Designing an antibody Fv against Q58102

The target is the protein with UniProt accession Q58102, and the sequence used here may be just one domain of it. The site of interest spans helices, strands and loops, and mixes basic and acidic side chains with aromatic and aliphatic ones.

Target sequence: LMDVHVLFSGGKDSSLSAVILKKLGYNPHLITINFGVIPSYKLAEETAKILGFKHKVITLDRKIVEKAADMIIEHKYPGPAIQYVHKTVLEILADEYSILADGTRRDDRVPKLSYSEIQSLEMRKNIQYITPLMGFGYKTLRHLASEFFILEEIKSGTKLSSDYEAEIRHILKERGESPEKYFPEHKQTRVVGLKKEI

Starting antibody: VH: EVQLVESGGGLVKPGGSLRLSCAASGFTFSDYYMSWVRQTPEKRLEWVAYISSSGSTIYFPDSVQGRFTISRDNAKNSLYLQMNSLRAEDTAVYYCARDLWYDSEYFDYWGQGTTVTVSS VL: DIVMTQTPLSLSVTPGQPASISCKSSQSLLHYEGKTYLNWYLQKPGQSPQLLIYEVSNRFSGVPDRFSGSGSGTDFTLKISRVEAEDVGVYYCMQSIQWPYTFGGGTKVEIK

A model of the two together, with the target as the first chain:
């Protein structure tokens, strides 16, 4: 029974990753990252209770997302900034935990570590980094998610988001920027129930 | 075979109401999000309503917000659109459409449509 | 709201010849996670719209390979390599990157 620490947003992908790892015989511990800007982790806490997994909020240095906001303002595009935050979070957690996982999918571009970046992280930190969804296309992920979860959708620009975006949006507003300029609204999902036992 | 069949269209005076129905078959209705999309006489397509698979999440564009209500009955494989305070600009063919929420946002199957005419 | 502009408004095409339809959005349809939310529909005479292409370039099930989509950012193109009589109808692009979903004004394709 091996412990795995799963980066967890409360969305369908990180939730499905945790379920798959449980089915494979791991003991999942869910981690939601906060940067001390707003309490963006509350929906993830609720989802973790629904899933029945242990859950922890880890507060990291606000400077990480301050730098992400700087990058967005400079580059006029959030991709590099989101990638920077995700990599930084993984580096920090790799000092504490030997098996890390997240909800990265095959068809994602950002945040997503390249093969060489994964090898570098694993070798330098002496850890395993597991992306359980990488072997599945969207049709399979849709099927699996619909088999396990009751989902709700919300607009991505609401304060109910528990991903890195919510706190970065807040910092952009503090700086007089319009977050909508960089983060277009689209539907987001969250897990609000289970259809079957895990 | 996926099938969506709309009904309930007709002629109505401005300020009136109509209730549209969409009967679904050939798929597990309760697993899918649904939308209503209308086509104006000028042939423009407009999305007008969205409902999640459980019915708990509902969205409308500003043009119909407060006047239209969407609902579903998963036991009966049925989708509904209640249209109140109808205006001439609501004249259109109304389609129910199957919405693919996970990882994709497009309408993969559409019904044949039902015509609503709002005229004094 | 994102404005979707299609050109031309109509096309008359000799059977067997290629056709090309342009769709431009008022802002980028590329989500930073990597997907581009641009879809194409065909409405044949007397029928409801049918999905042709999703996410720029992916043909929906049953769509012939003479249909192809391309583009990025704000500029997108639907091509029909050899127009056939059954391709007659109105073509619409749609963005689904944000609410409300919006459609282009349509391009009517006819055989001359």
């Amino acid at each position: 029974l091996m412990d795995v620490h799963v980066l967890f947003s409360g969305g369908k992908d990180s939730s499905l990753s945790a379920v798959i790892l449980k089915k494979l015989g791991y003991n999942p511990h869910l981690i939601t990252i906060n940067f001390g800007v707003i309490p963006s982790y509350k929906l993830a806490e609720e989802t973790a209770k629904i899933l029945g997994f242990k859950h922890k909020v880890i507060t990291l240095d606000r400077k990480i997302v301050e730098k992400a906001a700087d990058m967005i303002i400079e580059h006029k595009y959030p991709g590099p900034a989101i990638q920077y935050v995700h990599k930084t979070v993984l580096e920090i957690l790799a000092d504490e935990y030997s098996i890390l996982a997240d909800g990265t999918r095959r068809d994602d571009r950002v945040p997503k570590l390249s093969y060489s970046e994964i090898q570098s992280l694993e070798m330098r930190k002496n850890i395993q980094y597991i992306t359980p969804l990488m072997g599945f296309g969207y049709k399979t992920l849709r099927h699996l998610a619909s088999e396990f979860f009751i989902l709700e959708e919300i607009k991505s620009g609401t304060k109910l988001s528990s991903d890195y975006e919510a706190e970065i949006r807040h910092i952009l507003k503090e700086r007089g920027e319009s977050p909508e300029k960089y983060f277009p609204e689209h539907k987001q999902t969250r897990v609000v129930g289970l259809k079957k036992e895990i | 075979e996926v099938q969506l069949v709309e009904s309930g269209g007709g002629l109505v005076k401005p300020g009136g109401s109509l209730r549209l129905s969409c009967a679904a078959s050939g798929f597990t209705f309760s697993d899918y999000y649904m939308s209503w999309v209308r086509q104006t006489p000028e042939k423009r397509l407009e999305w007008v309503a969205y409902i999640s698979s459980s019915g708990s999440t509902i969205y409308f564009p500003d043009s119909v917000q407060g006047r239209f209500t969407i609902s579903r009955d998963n036991a009966k494989n049925s989708l509904y659109l209640q249209m109140n305070s109808l205006r001439a600009e609501d004249t259109a063919v109304y389609y129910c459409a199957r919405d693919l929420w996970y990882d994709s946002e497009y309408f993969d199957y559409w019904g044949q449509g039902t015509t609503v005419t709002v005229s004094s | 709201d994102i404005v979707m502009t299609q050109t031309p408004l109509s096309l008359s095409v000799t059977p067997g010849q290629p056709a090309s339809i342009s769709c431009k959005s008022s802002q980028s349809l590329l989500h930073y996670e990597g997907k581009t939310y641009l879809n194409w529909y065909l409405q044949k005479p007397g029928q409801s719209p049918q999905l042709l292409i999703y996410e720029v370039s992916n043909r929906f099930s049953g769509v012939p390979d003479r249909f192809s989509g391309s583009g990025s950012g704000t500029d997108f193109t639907l091509k029909i390599s050899r127009v056939e009589a059954e391709d007659v109808g109105v073509y619409y692009c749609m963005q689904s990157i944000q609410w409300p979903y919006t459609f282009g004004g349509g391009t009517k394709v006819e055989i001359k």

All structures and binding effects described here are computed, and none has been measured. Residues are numbered sequentially along each chain, not by an antibody scheme, and the binder's are marked heavy or light. Each mutant is made from, and compared with, the best design so far. At first that is the starting antibody, which has no reliable modelled placement on the target.

What does heavy D99E + heavy L100P + light W99L do?

Predicted binding stays just as poor, and the mutant is set aside. It lengthens an acid and adds a proline in CDR-H3 while removing a large ring from CDR-L3. Neither antibody settles convincingly on the target, so there are no contacts to interpret.

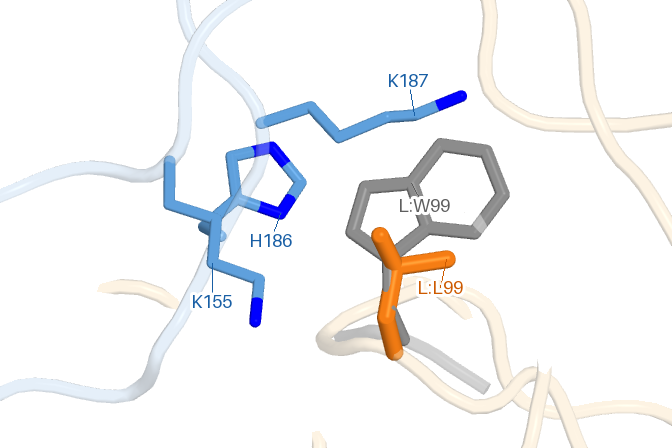
Light W99L is shown with target K155, H186 and K187, with the old side chain gray, the new one orange and target residues blue. Here and below, any dashes link polar atoms that lie close in one sampled model; the text goes by what most predictions agree on, which may be fewer bonds.

How does heavy Y59F fare?

It is an equally poor predicted binder and is not kept. Removing the hydroxyl from this CDR-H2 tyrosine leaves the antibody's placement as uncertain as before.

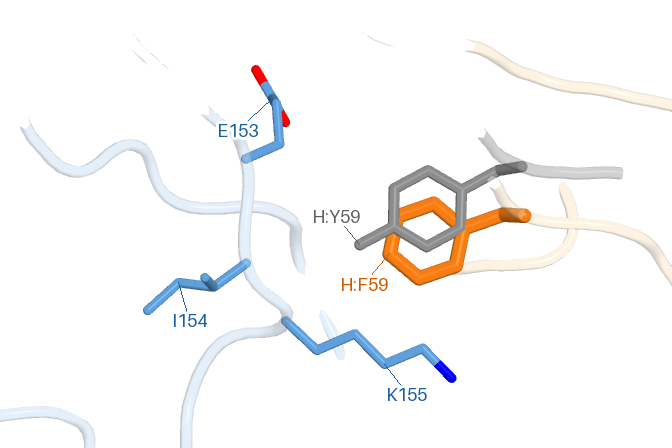
Heavy Y59F is shown with target E153, I154 and K155.

What happens with heavy D99E + heavy L100P?

The pair is predicted to strengthen binding, and this becomes the best design so far. The antibody now takes a defined position, in which heavy E99 of CDR-H3 forms a salt bridge with target K187 and heavy P100 grazes target R142. The longer acid may reach the lysine more easily while proline stiffens the loop, though their effects cannot be separated. The first mutant differs only by light W99L, so that mutation evidently cancels the gain.

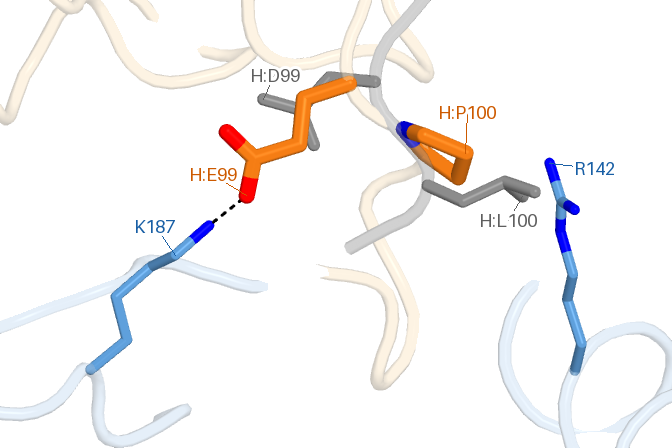
Heavy D99E + heavy L100P is shown with target R142 and K187.

What comes of heavy E99W + heavy D103Y + light Y32W?

The modelled interaction gets far weaker, and the mutant, which no longer docks reliably, is dropped. Beforehand, heavy E99 pairs with target K187, while heavy D103, also in CDR-H3, bridges to target K12 and R105 and rests on target Y138. In CDR-L1, light Y32 lies against target Y77, P78, I82 and F183 and hydrogen-bonds to target E165. Aromatic rings cannot replace those salt bridges, and tryptophan lacks tyrosine's hydroxyl, so any of the mutations could be responsible.

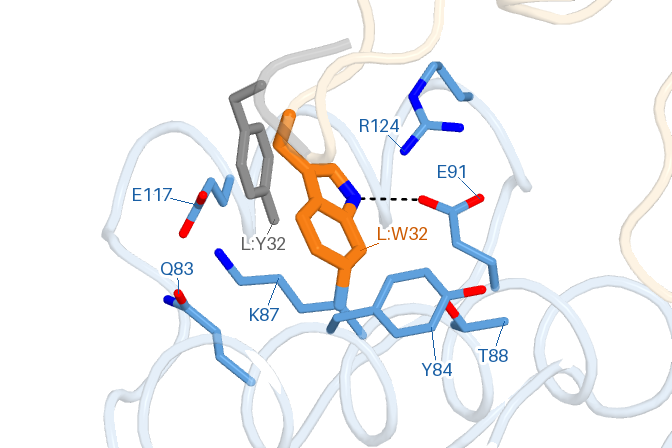
Light Y32W is shown with the old binder laid onto the new pose, near target Q83, Y84, K87, T88, E91, E117 and R124.

Does light N58E change anything?

It is predicted to weaken binding and is discarded. The CDR-L2 asparagine has no lasting contact with the target, yet with glutamate there the antibody's placement becomes uncertain. The contacts do not explain this result.

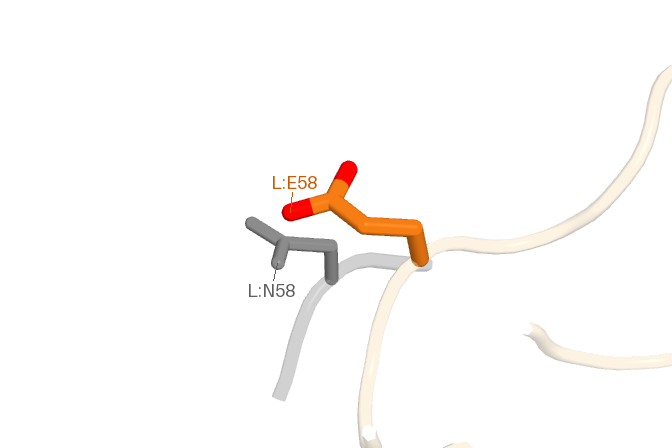
Light N58E is shown with no target residue close enough to draw.

What is the effect of heavy S53T + heavy D103E + heavy S104D?

This mutant is a better predicted binder, and all its mutations carry forward. In CDR-H3, heavy D104 keeps the serine's hydrogen bond to target Y138 and adds a salt bridge with target R142. Heavy E103 still pairs with target K12 and R105, although it comes near the like charge of target D13. In CDR-H2, heavy T53 gives up a faint contact with target L151.

Elsewhere, heavy D31 loses a salt bridge with target K195, and heavy Y102 a hydrogen bond to target D13. Adding an acid opposite a basic patch plausibly outweighs these costs, but no mutation is tested alone.

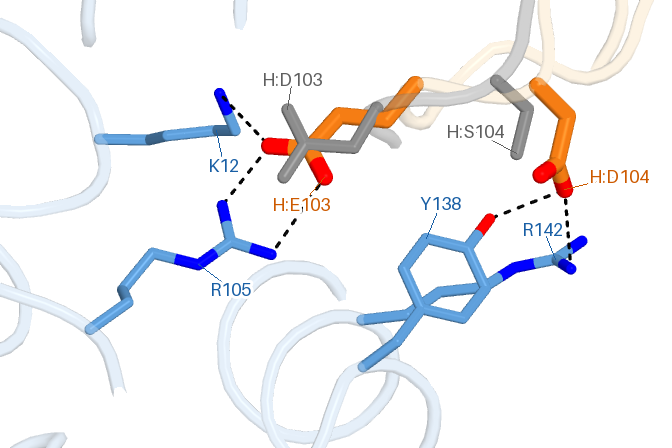
Heavy D103E + heavy S104D is shown with target K12, R105, Y138 and R142.

Where does heavy E103D + light W99L lead?

It gives a far poorer predicted binder, which is not kept. The shorter heavy D103 retains the salt bridges with target K12 and R105. Light W99 lies against both target K155 and K187, whereas leucine reaches only the latter. Heavy Y50 gains a hydrogen bond to target E153, but acidic heavy E99 also ends up near that glutamate. A broad ring suits the long hydrocarbon stems of lysines, so its loss is the likelier cause.

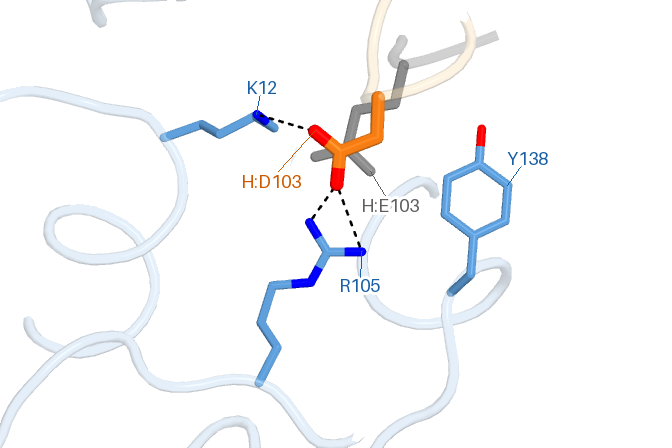
Heavy E103D is shown with target K12, R105 and Y138.

What about heavy Y102F + light E33Q?

Predicted binding is about the same, so the best design so far stands. In CDR-H3, heavy Y102 nestles among target K12, Y138, L141, R142 and A145, while phenylalanine instead meets target K12, K187 and T189. Its loop neighbours pick up contacts with target Y138 and R142, perhaps offsetting that shift and some lost CDR-L3 packing. Light Q33 in CDR-L1 keeps the glutamate's hydrogen bond to target R109, which joins the backbones and uses neither side chain.

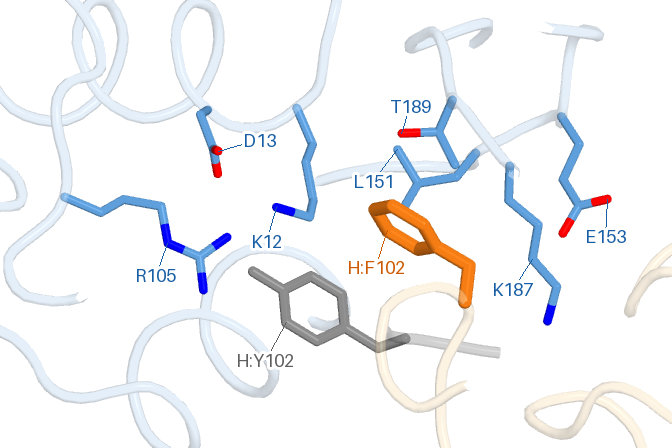
Heavy Y102F is shown with target K12, D13, R105, L151, E153, K187 and T189.

How does heavy E103D + heavy D104S + light W99F compare?

It is predicted to bind far more weakly and is set aside. The mutations shorten the acid facing target K12 and R105, remove the charge facing target R142, and shrink the ring against target K155 and K187. No dependable docking remains, possibly because several supports are disturbed at once.

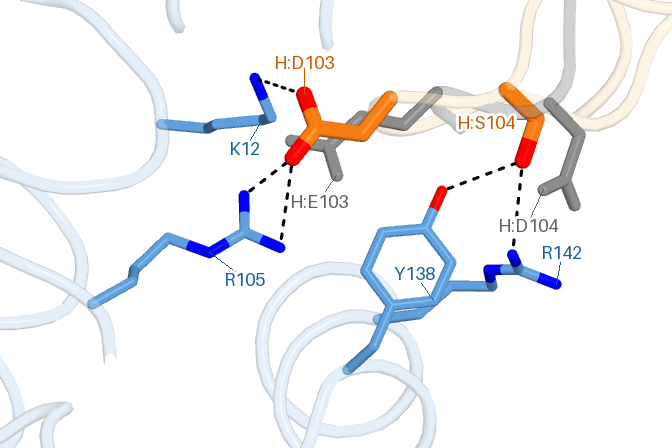
Heavy E103D + heavy D104S is shown with target K12, R105, Y138 and R142.

What follows from heavy T53S + heavy D104S + light W99L?

The modelled interaction gets weaker, and the mutant is dropped. Heavy S53 again brushes target L151, and heavy S104 holds the hydrogen bond to target Y138 but forfeits the salt bridge with target R142. Light L99 leaves target K155 and K187 and only skims target E185. Heavy Y50 gains contacts with target E153 and K187, apparently too little to make up for the missing charge and ring.

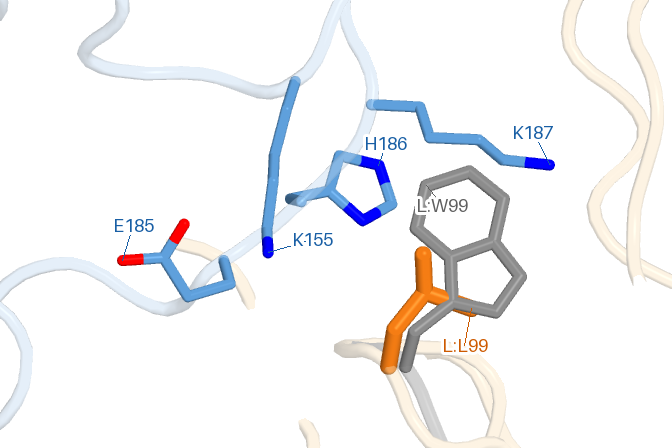
Light W99L is shown with target K155, E185, H186 and K187.

What does heavy Y50W + heavy S52N do?

It leaves predicted binding essentially unchanged and is not adopted. In CDR-H2, heavy W50 presses against target E153 and K187, which the tyrosine hardly reaches. Heavy N52 hydrogen-bonds to target E153, where serine has no stable partner. These gains may be cancelled by the hydrogen bonds lost between heavy T57 and the backbone of target E153, and between the backbone of heavy Y102 and target Y138.

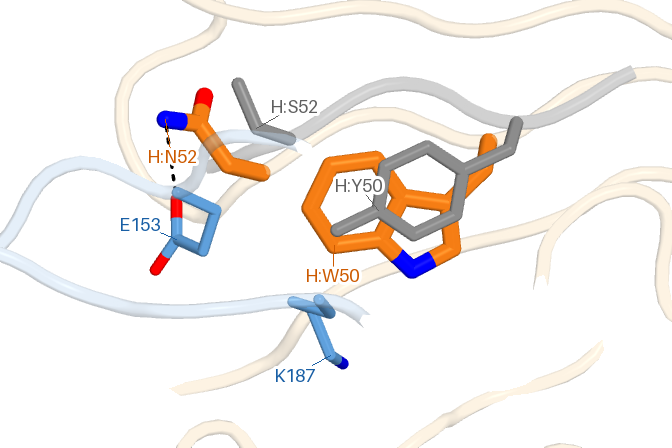
Heavy Y50W + heavy S52N is shown with target E153 and K187.

How does heavy Y50W + heavy S54R + heavy D104E + light E33Q fare?

It is predicted to bind more tightly and becomes the best design so far. Heavy W50 again firms up the contact with target E153 and K187, and heavy R54 in CDR-H2 reaches target I150, which serine does not. Heavy E104 loses the salt bridge with target R142 but now leans on target Y138 as well as hydrogen-bonding to it. Light Q33 preserves the backbone bond to target R109.

Within CDR-H3, heavy W101 settles against target R142, heavy Y102 hydrogen-bonds to target R105, and heavy E105 gains a salt bridge with target K187, though both rings leave target A145. The gain may reflect a better overall fit, and no single mutation can claim it.

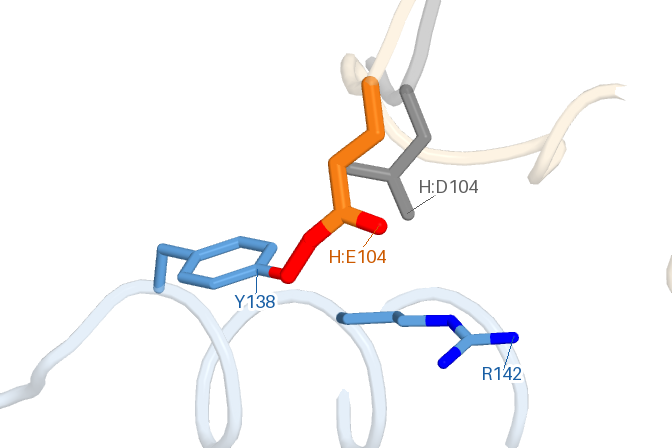
Heavy D104E is shown with target Y138 and R142.

What happens with heavy Y102F + light Q27K?

The result is a slightly poorer predicted binder, which is not kept. Heavy F102 stays against target K12, Y138, L141 and R142, but trades the hydrogen bond to target R105 for one from its backbone to target Y138. In CDR-L1, light K27 turns a glancing contact with target E180 into a hydrogen bond to its backbone. Meanwhile heavy R54 leaves target I150 and nears the like charge of target K195. That shift or the missing hydroxyl could explain the small loss.

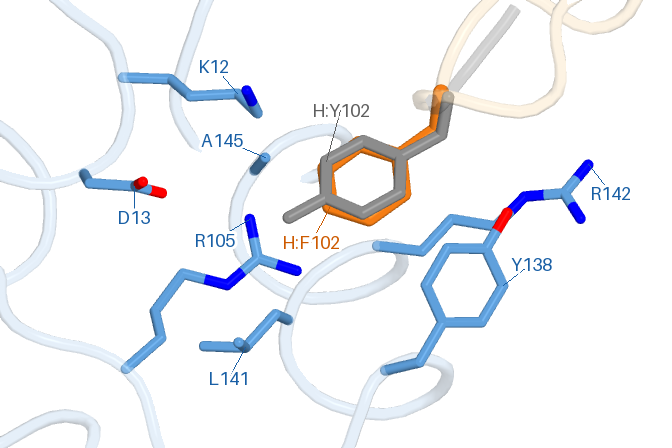
Heavy Y102F is shown with target K12, D13, R105, Y138, L141, R142 and A145.

What is the effect of heavy S52N alone?

The modelled interaction gets stronger, and the mutation carries forward. Serine only grazes target E153, whereas the longer asparagine rests against it and forms a hydrogen bond, its amide being a natural donor for an acid. Here the credit belongs to one mutation. Its earlier pairing with heavy Y50W brings no net gain, which suggests that the benefit depends on the surrounding residues.

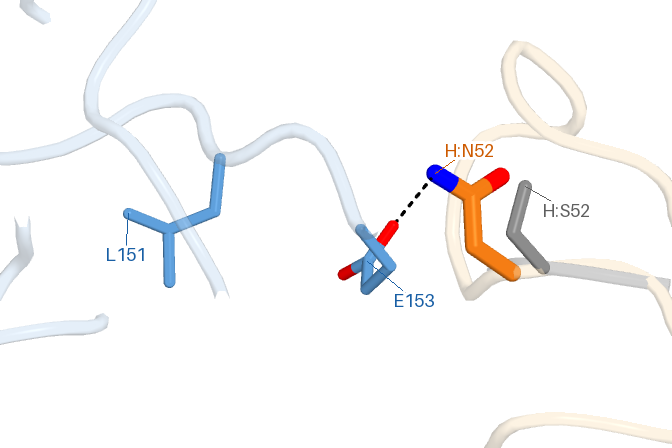
Heavy S52N is shown with target L151 and E153.

Does heavy E105Q change anything?

It is predicted to weaken binding greatly and is discarded. The CDR-H3 glutamate forms a salt bridge with target K187 and a hydrogen bond to target H186. Glutamine still touches and hydrogen-bonds to the lysine but lets go of the histidine, as does light Y37. Since the side chains are nearly the same size, the negative charge is probably what matters.

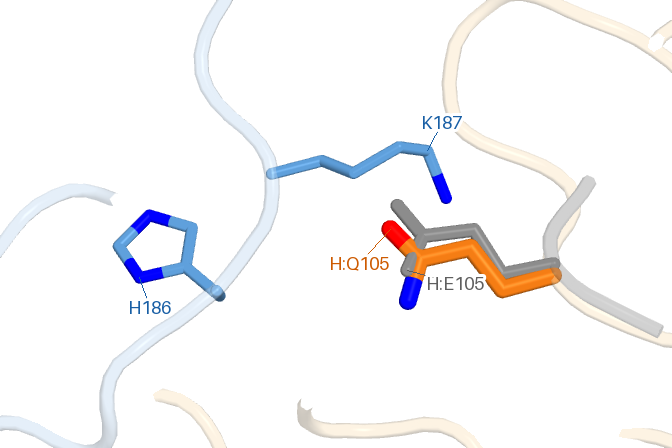
Heavy E105Q is shown with target H186 and K187.

What comes of light Q98Y?

The mutant is a far poorer predicted binder and is not kept. In CDR-L3, glutamine lies along target E185 and hydrogen-bonds to its backbone, while tyrosine rests on target P184 instead. Light Y37 and light I97 also lose their hydrogen bonds to target H186. The bulky ring seems to disrupt the fit to this target loop, and new hydrogen bonds from heavy T57 and heavy Y59 do not compensate.

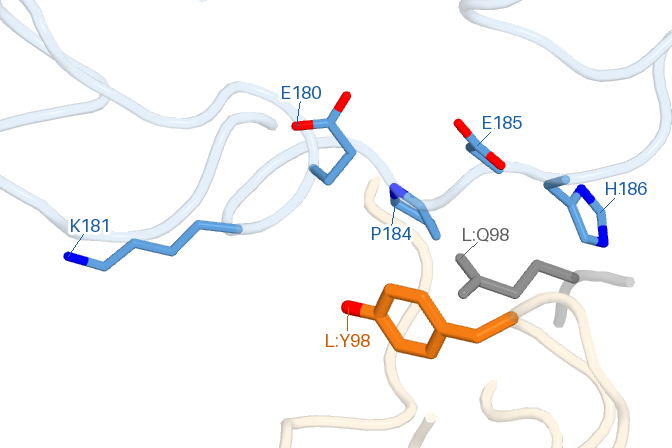
Light Q98Y is shown with target E180, K181, P184, E185 and H186.

Which design is best overall?

It is the one carrying heavy Y50W + S52N + S53T + S54R + D99E + L100P + D103E + S104E and light E33Q. It is a far better predicted binder than the starting antibody, and its interface is modelled with confidence.

Final sequence: VH: EVQLVESGGGLVKPGGSLRLSCAASGFTFSDYYMSWVRQTPEKRLEWVAWINTRGSTIYFPDSVQGRFTISRDNAKNSLYLQMNSLRAEDTAVYYCAREPWYEEEYFDYWGQGTTVTVSS VL: DIVMTQTPLSLSVTPGQPASISCKSSQSLLHYQGKTYLNWYLQKPGQSPQLLIYEVSNRFSGVPDRFSGSGSGTDFTLKISRVEAEDVGVYYCMQSIQWPYTFGGGTKVEIK

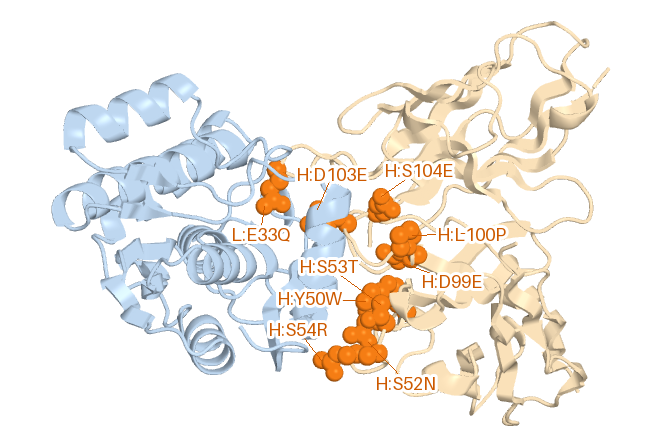
The whole final complex is shown with the target pale blue, the binder pale orange and the side chains that differ from the start as orange spheres.

What does this target want from a binder?

The predictions favor an acidic CDR-H3, with glutamates at heavy 99 and 105 pairing with target K187 and another at heavy 103 facing target K12 and R105. The evidence for charge is clearest at heavy 105. Heavy E104 and the rings of heavy W101 and Y102 cover the helical surface around target Y138 and R142.

Along the target's strands, they favor large aromatics and hydrogen-bond donors: light W99 against target K155 and K187, and heavy Y33, W50, N52 and Y59 around target E153. In the light chain, Y32 fits against target P78, I82 and F183, while light Y37, I97 and Q98 hold the target loop from P184 to H186.

The changes to avoid, by these predictions, are neutralizing heavy E105, shrinking light W99, and introducing light Q98Y or light N58E. Aromatics in place of the acids at heavy 99 and 103 are also suspect, although they are tested only together with light Y32W.